The binder covers a mostly helical surface of its target, a C_GCAxxG_C_C family protein from Bacteroidota. Target residues F11, Q12, C13, F14 and N15 form the middle of this surface, where a helix meets a loop. On one side lie K33 and the hydrophobic L36, L37 and F40. On the other is the stretch from S117 to T124, which includes the acidic E118 and D120.

Target sequence: MKKSEIAKEKFQCFNCCQSVLLPFSEESGLPEKTALLLAFGFGGGMGRGATCGAVTGAYMVLGLKNTPVASIPEAKAKIKATVKEFNRKFIEKHGSLVCRELIGYDLSIPEEAEKASEADVFNTICPILVASSVEIIESEF

The starting design is a minibinder of 68 residues: MSRLERLIVELEQNIAEAIKYAGDMPRIAARGEGEDVMLEYYVAENASSNRIGAIRRLTREIREELAQ

Modelled complex:
């Protein structure tokens, strides 16, 4: 099964950050329970409608996939470039990195969170973003 | 099977799942505290909430289908 489909299945029970991270955790030497706890605070755009959890989960995966390089300056440049390229691909496809812009609701505002739930964005929009984040990781990195 | 029949079947499945996960929450909480208990409770709570969202959407889609 493709990692993007696994991530969508995980999103039925976990937040978007956990869902993107989990398919890569064991192959990266990160125990599944540790991955869940590490990513626990990043749902709902870090509780502020800010950076989408599918995006922050990708940053975690990209960090885990980072290969050894000859020097610290090279390692910093590599991960910085990798994150910039991921951001560009994600923005090109979805128009933003920000949860409230992607789903149209600021989940930190109770009335808007209720509207997001009524619109069922967590079964319609968000699974697409989670799968897309994983697809970008696998096809580009 | 018609689109209406498929929506009704899907709705019934989501209702059953919502009830299951909501029922799991007090059972899990009764085991006390611990990292595993908290994670299991979180899973059940999220799954139940997501099934409720689907139920609301499917109800709307059924109403739209009937309003032809």
């Amino acid at each position: 099964m493709k990692k993007s489909e696994i991530a969508k299945e995980k999103f039925q029970c976990f937040n978007c950050c956990q869902s993107v991270l989990l398919p890569f955790s064991e192959e990266s030497g990160l125990p599944e329970k540790t991955a869940l706890l590490l990513a626990f605070g990043f749902g709902g755009g870090m509780g502020r409608g800010a950076t989408c959890g599918a995006v922050t989960g990708a940053y975690m995966v990209l960090g885990l996939k980072n290969t050894p390089v000859a020097s610290i300056p090279e390692a910093k440049a590599k991960i910085k470039a990798t994150v910039k390229e991921f951001n560009r691909k994600f923005i090109e496809k979805h128009g933003s990195l920000v949860c409230r812009e992607l789903i149209g609701y600021d989940l930190s505002i109770p009335e808007e969170a209720e509207k997001a739930s009524e619109a069922d964005v967590f079964n319609t929009i968000c699974p697409i973003l989670v799968a897309s984040s994983v697809e970008i990781i696998e096809s580009e990195f | 099977m018609s689109r209406l029949e498929r929506l009704i079947v899907e709705l019934e499945q989501n209702i059953a799942e919502a009830i299951k996960y909501a029922g799991d929450m007090p059972r899990i909480a009764a085991r006390g505290e611990g990292e595993d208990v908290m994670l299991e409770y979180y899973v059940a709570e999220n799954a139940s909430s997501n099934r409720i969202g689907a139920i609301r959407r499917l109800t709307r889609e059924i109403r739209e289908e009937l309003a032809q």

The binder meets the target with its second helix. Its E35, D36 and L39 gather around target K33, its Y42, V43, N46 and N50 cross the middle, and its R56, R57 and R60 face the acidic stretch. All structures and effects described here come from computation, not measurement. Each candidate is made from and compared with the working design, the best one so far.

With L39Y, the predicted association of the binder with the target deteriorates. L39 rests against target K33, and the tyrosine variant has no reliably placed complex to compare with it. A larger, more rigid ring may fit poorly in the space the leucine occupies. L39 stays.

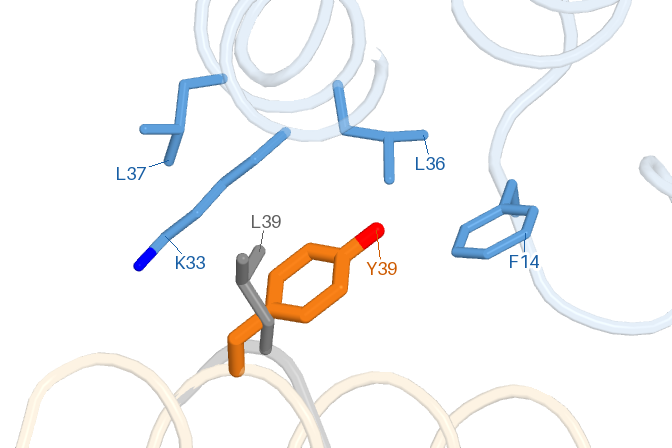
L39Y beside target F14, K33, L36 and L37, with the old side chain in gray, the new one in orange and target residues in blue. Throughout, dashed lines are the polar contacts of just the one model drawn; the text follows the consensus of the predictions, so the two can differ.

Introduced into the binder, R57V gives a lower predicted affinity. R57 lies against target D120 and forms a salt bridge with it. The variant's placement is uncertain, but a short, uncharged valine cannot make that ion pair, which plausibly accounts for the loss. The working design keeps R57.

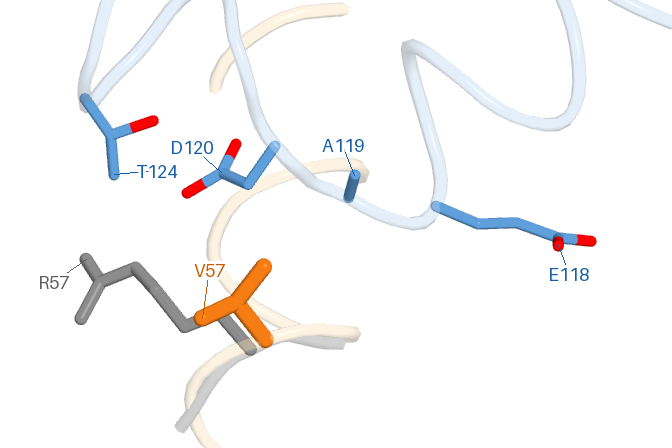
R57V with target E118, A119, D120 and T124.

Here is what R57G does to the binder: it lowers the computed affinity. Glycine has no side chain to offer target D120, and its flexibility also tends to destabilize a helix. Either effect could contribute, and without a dependable model of the complex they cannot be separated. The candidate is set aside.

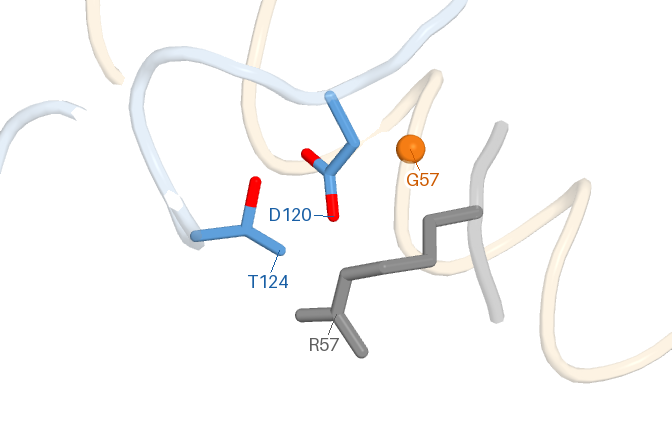
R57G with target D120 and T124.

The A47R variant, modelled in complex with the target, is seemingly a stronger binder. The alanine only grazes target Q12 and C13, whereas the arginine is long enough to pack against Q12. That added reach appears to outweigh losses elsewhere: binder E35 leaves target L37, and binder N50 gives up its hydrogen bond to the backbone of target F11. A47R enters the working design.

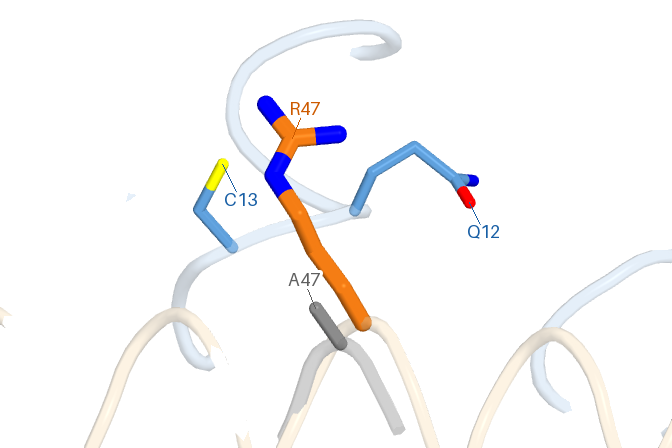
A47R beside target Q12 and C13.

With R47N, the modelled association seems to weaken. Asparagine is polar but much shorter than arginine, so it probably cannot maintain the packing on target Q12, although the complex is too uncertain to show this. R47 is retained.

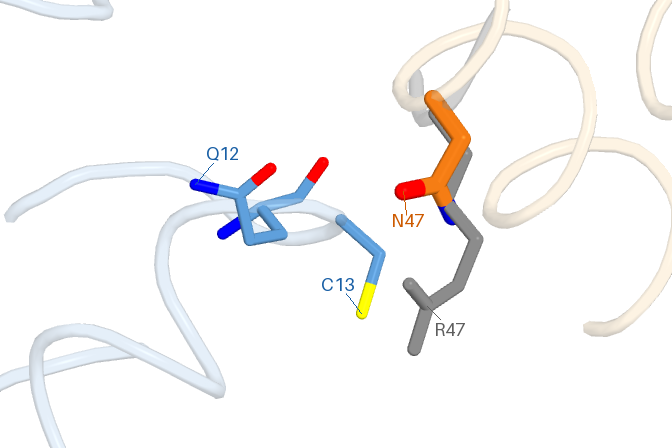
R47N beside target Q12 and C13.

Placed in the working design, N46D gives a predicted affinity that is severely compromised. N46 packs against target C13 and hydrogen-bonds to its backbone. Aspartate has nearly the same shape, but it lacks the amide's hydrogen-bond donor and carries a charge that is costly to bury. No trustworthy pose emerges, so these are only likely causes. N46 stays.

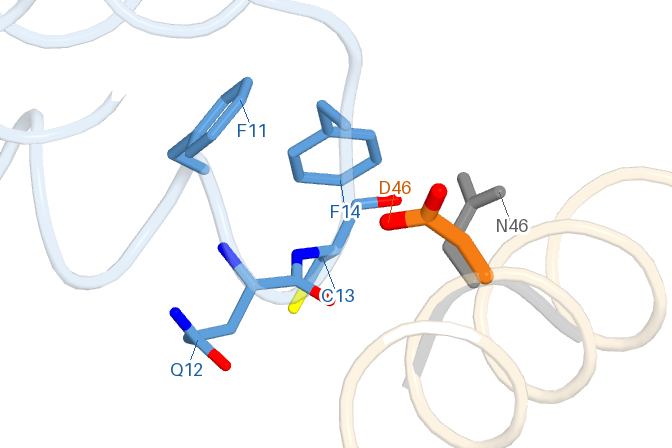
N46D, laid onto the earlier design's pose, with target F11, Q12, C13 and F14.

The effect of R57Y is to lower the predicted affinity sharply. Tyrosine is large, but it has no positive charge to pair with target D120, and its ring may be hard to accommodate there. The variant cannot be positioned with confidence, yet the result suggests that bulk is no replacement for arginine. The working design is unchanged.

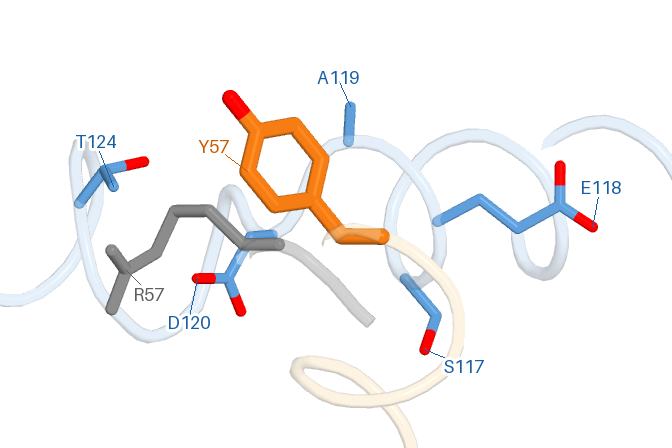
R57Y with target S117, E118, A119, D120 and T124.

The D36R+R57T variant, modelled with the target, appears to be a far weaker binder. In the working design, D36 forms a salt bridge with target K33, as R57 does with target D120. The substitutions remove both complementary charges and could set an arginine against the lysine. The new geometry is unresolved, and the loss cannot be divided between the two changes. Neither is kept.

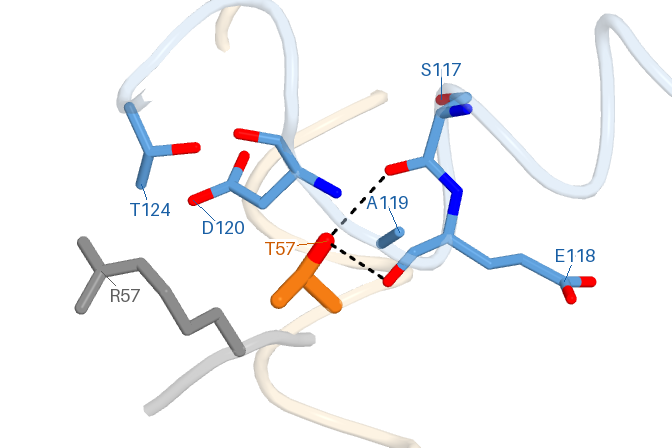
R57T, from D36R+R57T, with target S117, E118, A119, D120 and T124.

With R60H, association with the target is predicted to deteriorate. R60 hydrogen-bonds to the backbone of target E118. Histidine can also make hydrogen bonds, but it may be too short to make this one; the model leaves its position in doubt. R60 remains.

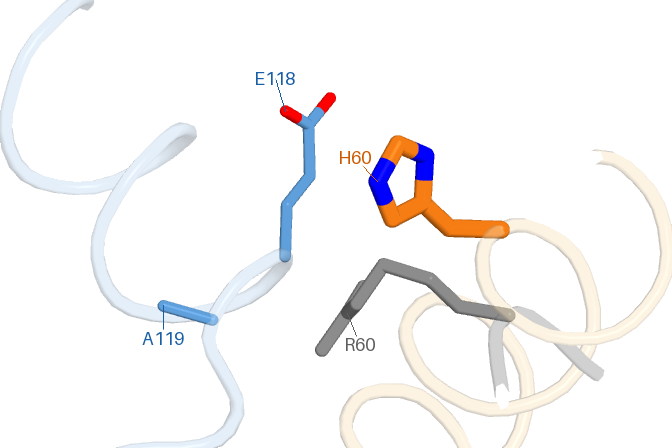
R60H beside target E118 and A119.

Introduced into the binder, R31S improves the computed affinity. Position 31 is on the first helix, and neither arginine nor serine makes a lasting contact with the target. Binder L39 regains the packing on target K33 that it has in the starting design, so the effect may be indirect, but the contacts at position 31 do not explain it. R31S is carried forward.

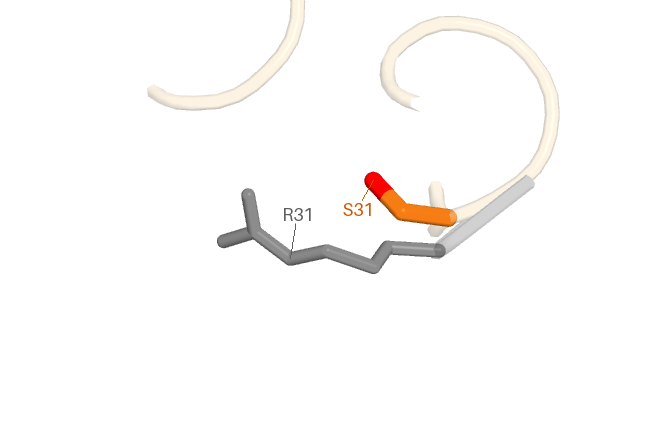
R31S, with no target residue near enough to be drawn.

What R47E does is lower the expected affinity by a wide margin. In the current working design R47 lies against target C13, while the glutamate variant finds no well-defined pose. Arginine outranks alanine, asparagine and glutamate here, which suggests that length and perhaps positive charge matter, although R47 shows no salt bridge. The arginine stays.

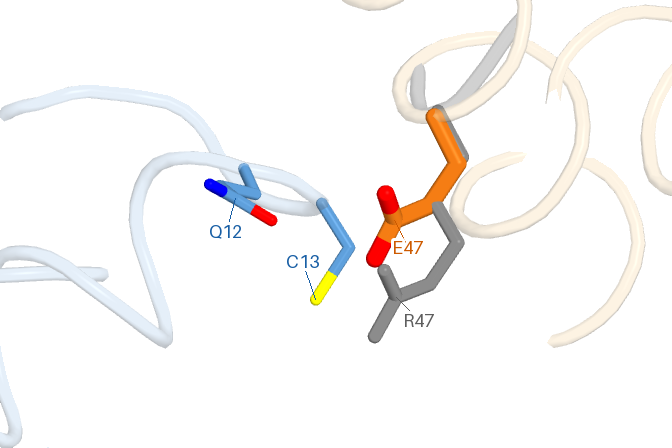
R47E beside target Q12 and C13.

Modelled in the complex, the N50R variant is seemingly a stronger binder. N50 hydrogen-bonds to the backbone of target F11 and Q12. The arginine bonds to the backbone of F11 and F14 and also packs against F11, Q12 and F122, while its own backbone preserves the bond to target N123. Nearby, binder R47 gains a backbone-to-backbone hydrogen bond with target Q12. Arginine probably suits this site because its tip donates hydrogen bonds to carbonyls while its long stem lies along neighboring side chains. N50R joins the working design.

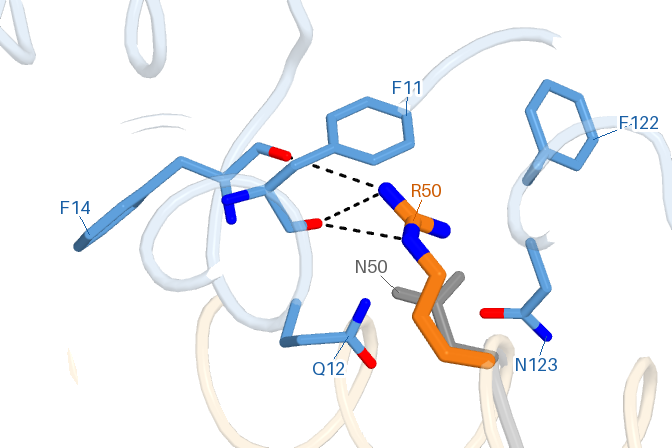
N50R among target F11, Q12, F14, F122 and N123.

With Y42D+R56Y, the modelled association seems to improve. Y42 touches target F14, Q18 and F40 and hydrogen-bonds to Q18; the aspartate keeps only the contact with F40. At position 56, tyrosine still rests on target E118 but loses the arginine's salt bridge to E114 and hydrogen bond to S117. Binder L39 meanwhile shifts from target K33 to L37, a more hydrophobic partner. Since the changes are mostly losses, the contacts do not readily explain the gain, and neither substitution can be credited alone. Both are carried forward.

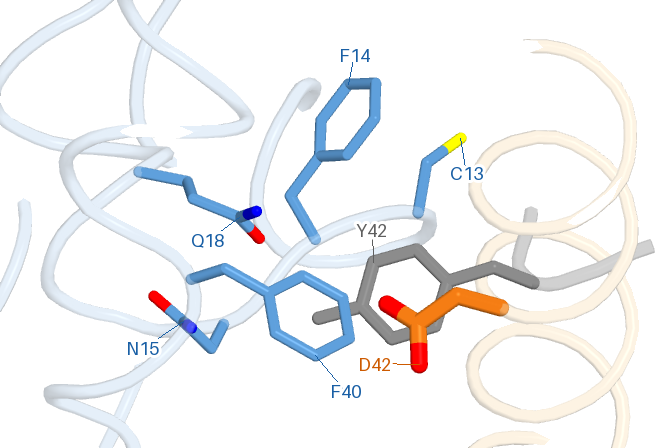
Y42D, from Y42D+R56Y, with target C13, F14, N15, Q18 and F40.

Introduced into this working design, R57Q gives a reduced predicted affinity. Glutamine still packs against target D120, but being neutral it forms no salt bridge. Because the contact survives without the ion pair, the comparison points to charge as an important part of what arginine contributes. R57 is retained.

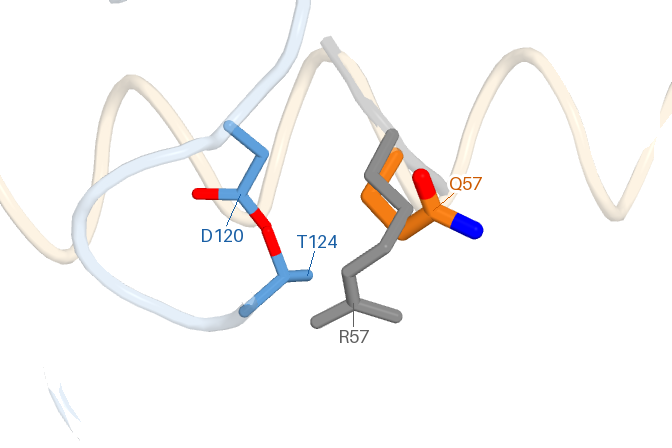
R57Q with target D120 and T124.

Here is what E35I does: it leaves the computed affinity about the same. E35 lies against target K33 and forms a salt bridge with it, whereas isoleucine contacts target L37 instead. A charged interaction appears to be traded for a hydrophobic one of similar worth. The working design keeps E35.

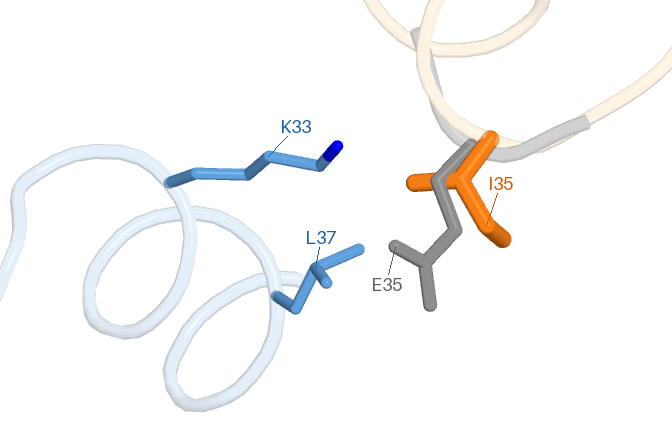
E35I beside target K33 and L37.

The E35A variant, modelled with the target, is seemingly no different as a binder. Alanine likewise gives up target K33 and touches L37. That so small a side chain suffices suggests that the E35 salt bridge adds little, perhaps because binder D36 also pairs with K33. The substitution is not adopted.

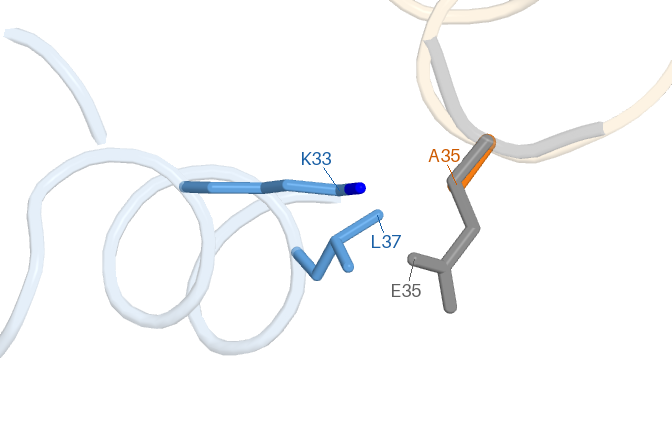
E35A beside target K33 and L37.

With V43K+R57E, the predicted association weakens. V43 sits against target C13 and F14, and the lysine retains only C13. Glutamate at position 57 still touches target D120, but now brings negative charges together where there was a salt bridge. Both the lost hydrophobic contact and the repulsion could contribute, in unknown shares. Neither substitution is kept.

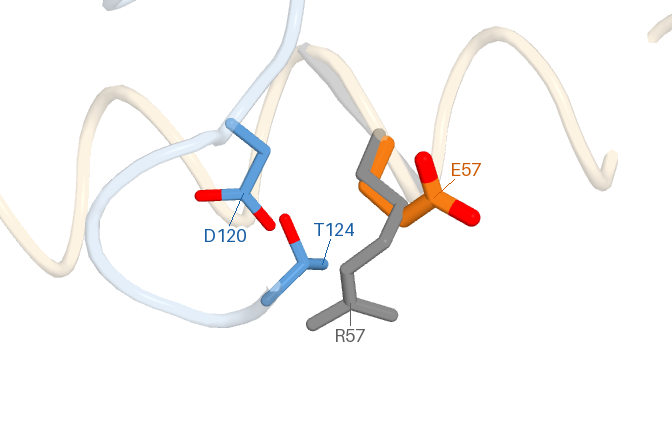
R57E, from V43K+R57E, with target D120 and T124.

Introduced together, E35D+R50Y give a lower computed affinity. The aspartate touches target L37 in place of pairing with K33. The tyrosine preserves the packing on target F11, Q12 and F122 and the backbone bond to N123, but loses the hydrogen bonds to the backbone of F11 and F14. Binder R51 gains a hydrogen bond to N123, evidently without making up the difference. The tolerance of position 35 to isoleucine and alanine makes R50Y the likelier cause, though it is not tested alone. The candidate is set aside.

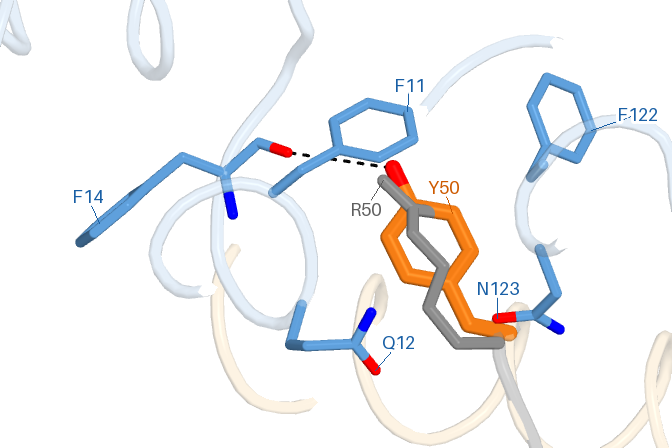
R50Y, from E35D+R50Y, among target F11, Q12, F14, F122 and N123.

The best design of the series therefore carries R31S+Y42D+A47R+N50R+R56Y. It is predicted to bind far better than the starting design, and its interface is modelled with confidence.

Final sequence: MSRLERLIVELEQNIAEAIKYAGDMPRIAASGEGEDVMLEYDVAENRSSRRIGAIYRLTREIREELAQ

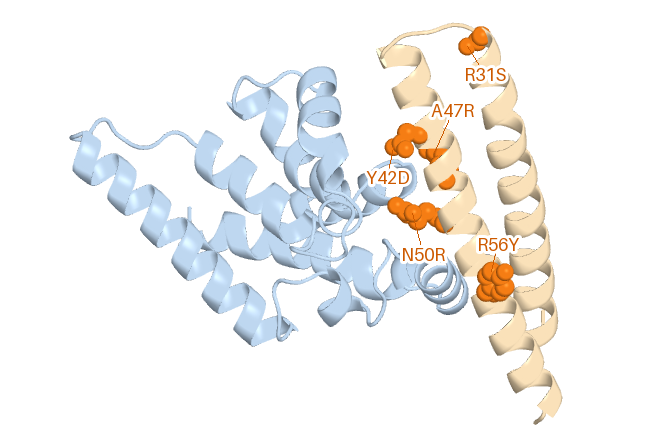
The whole final complex, with the target in pale blue, the binder in pale orange and the side chains that differ from the start as orange spheres.

Against this target, the predictions favor a helix that engages the backbone from F11 to F14. They prefer a neutral amide at binder position 46, bonded to target C13, and long arginine side chains at 47 and 50, the latter combining hydrogen bonds with packing on target F11, Q12 and F122. At the acidic stretch they favor arginine at binder position 57, to pair with target D120, and at 60, to reach the backbone of target E118.

Toward target K33, L37 and F40, the preferred binder has leucine at 39 and tolerates glutamate, isoleucine or alanine at 35. It also keeps an acidic D36 and a hydrophobic V43, although these are varied only alongside position 57. Its D42 and Y56 are supported only as a pair, and its S31 helps without a steady contact. The changes to avoid, by these predictions, are a negative charge at binder position 46 or 47, tyrosine at 39, shorter side chains at 47 or 60, and loss of the positive charge at 57.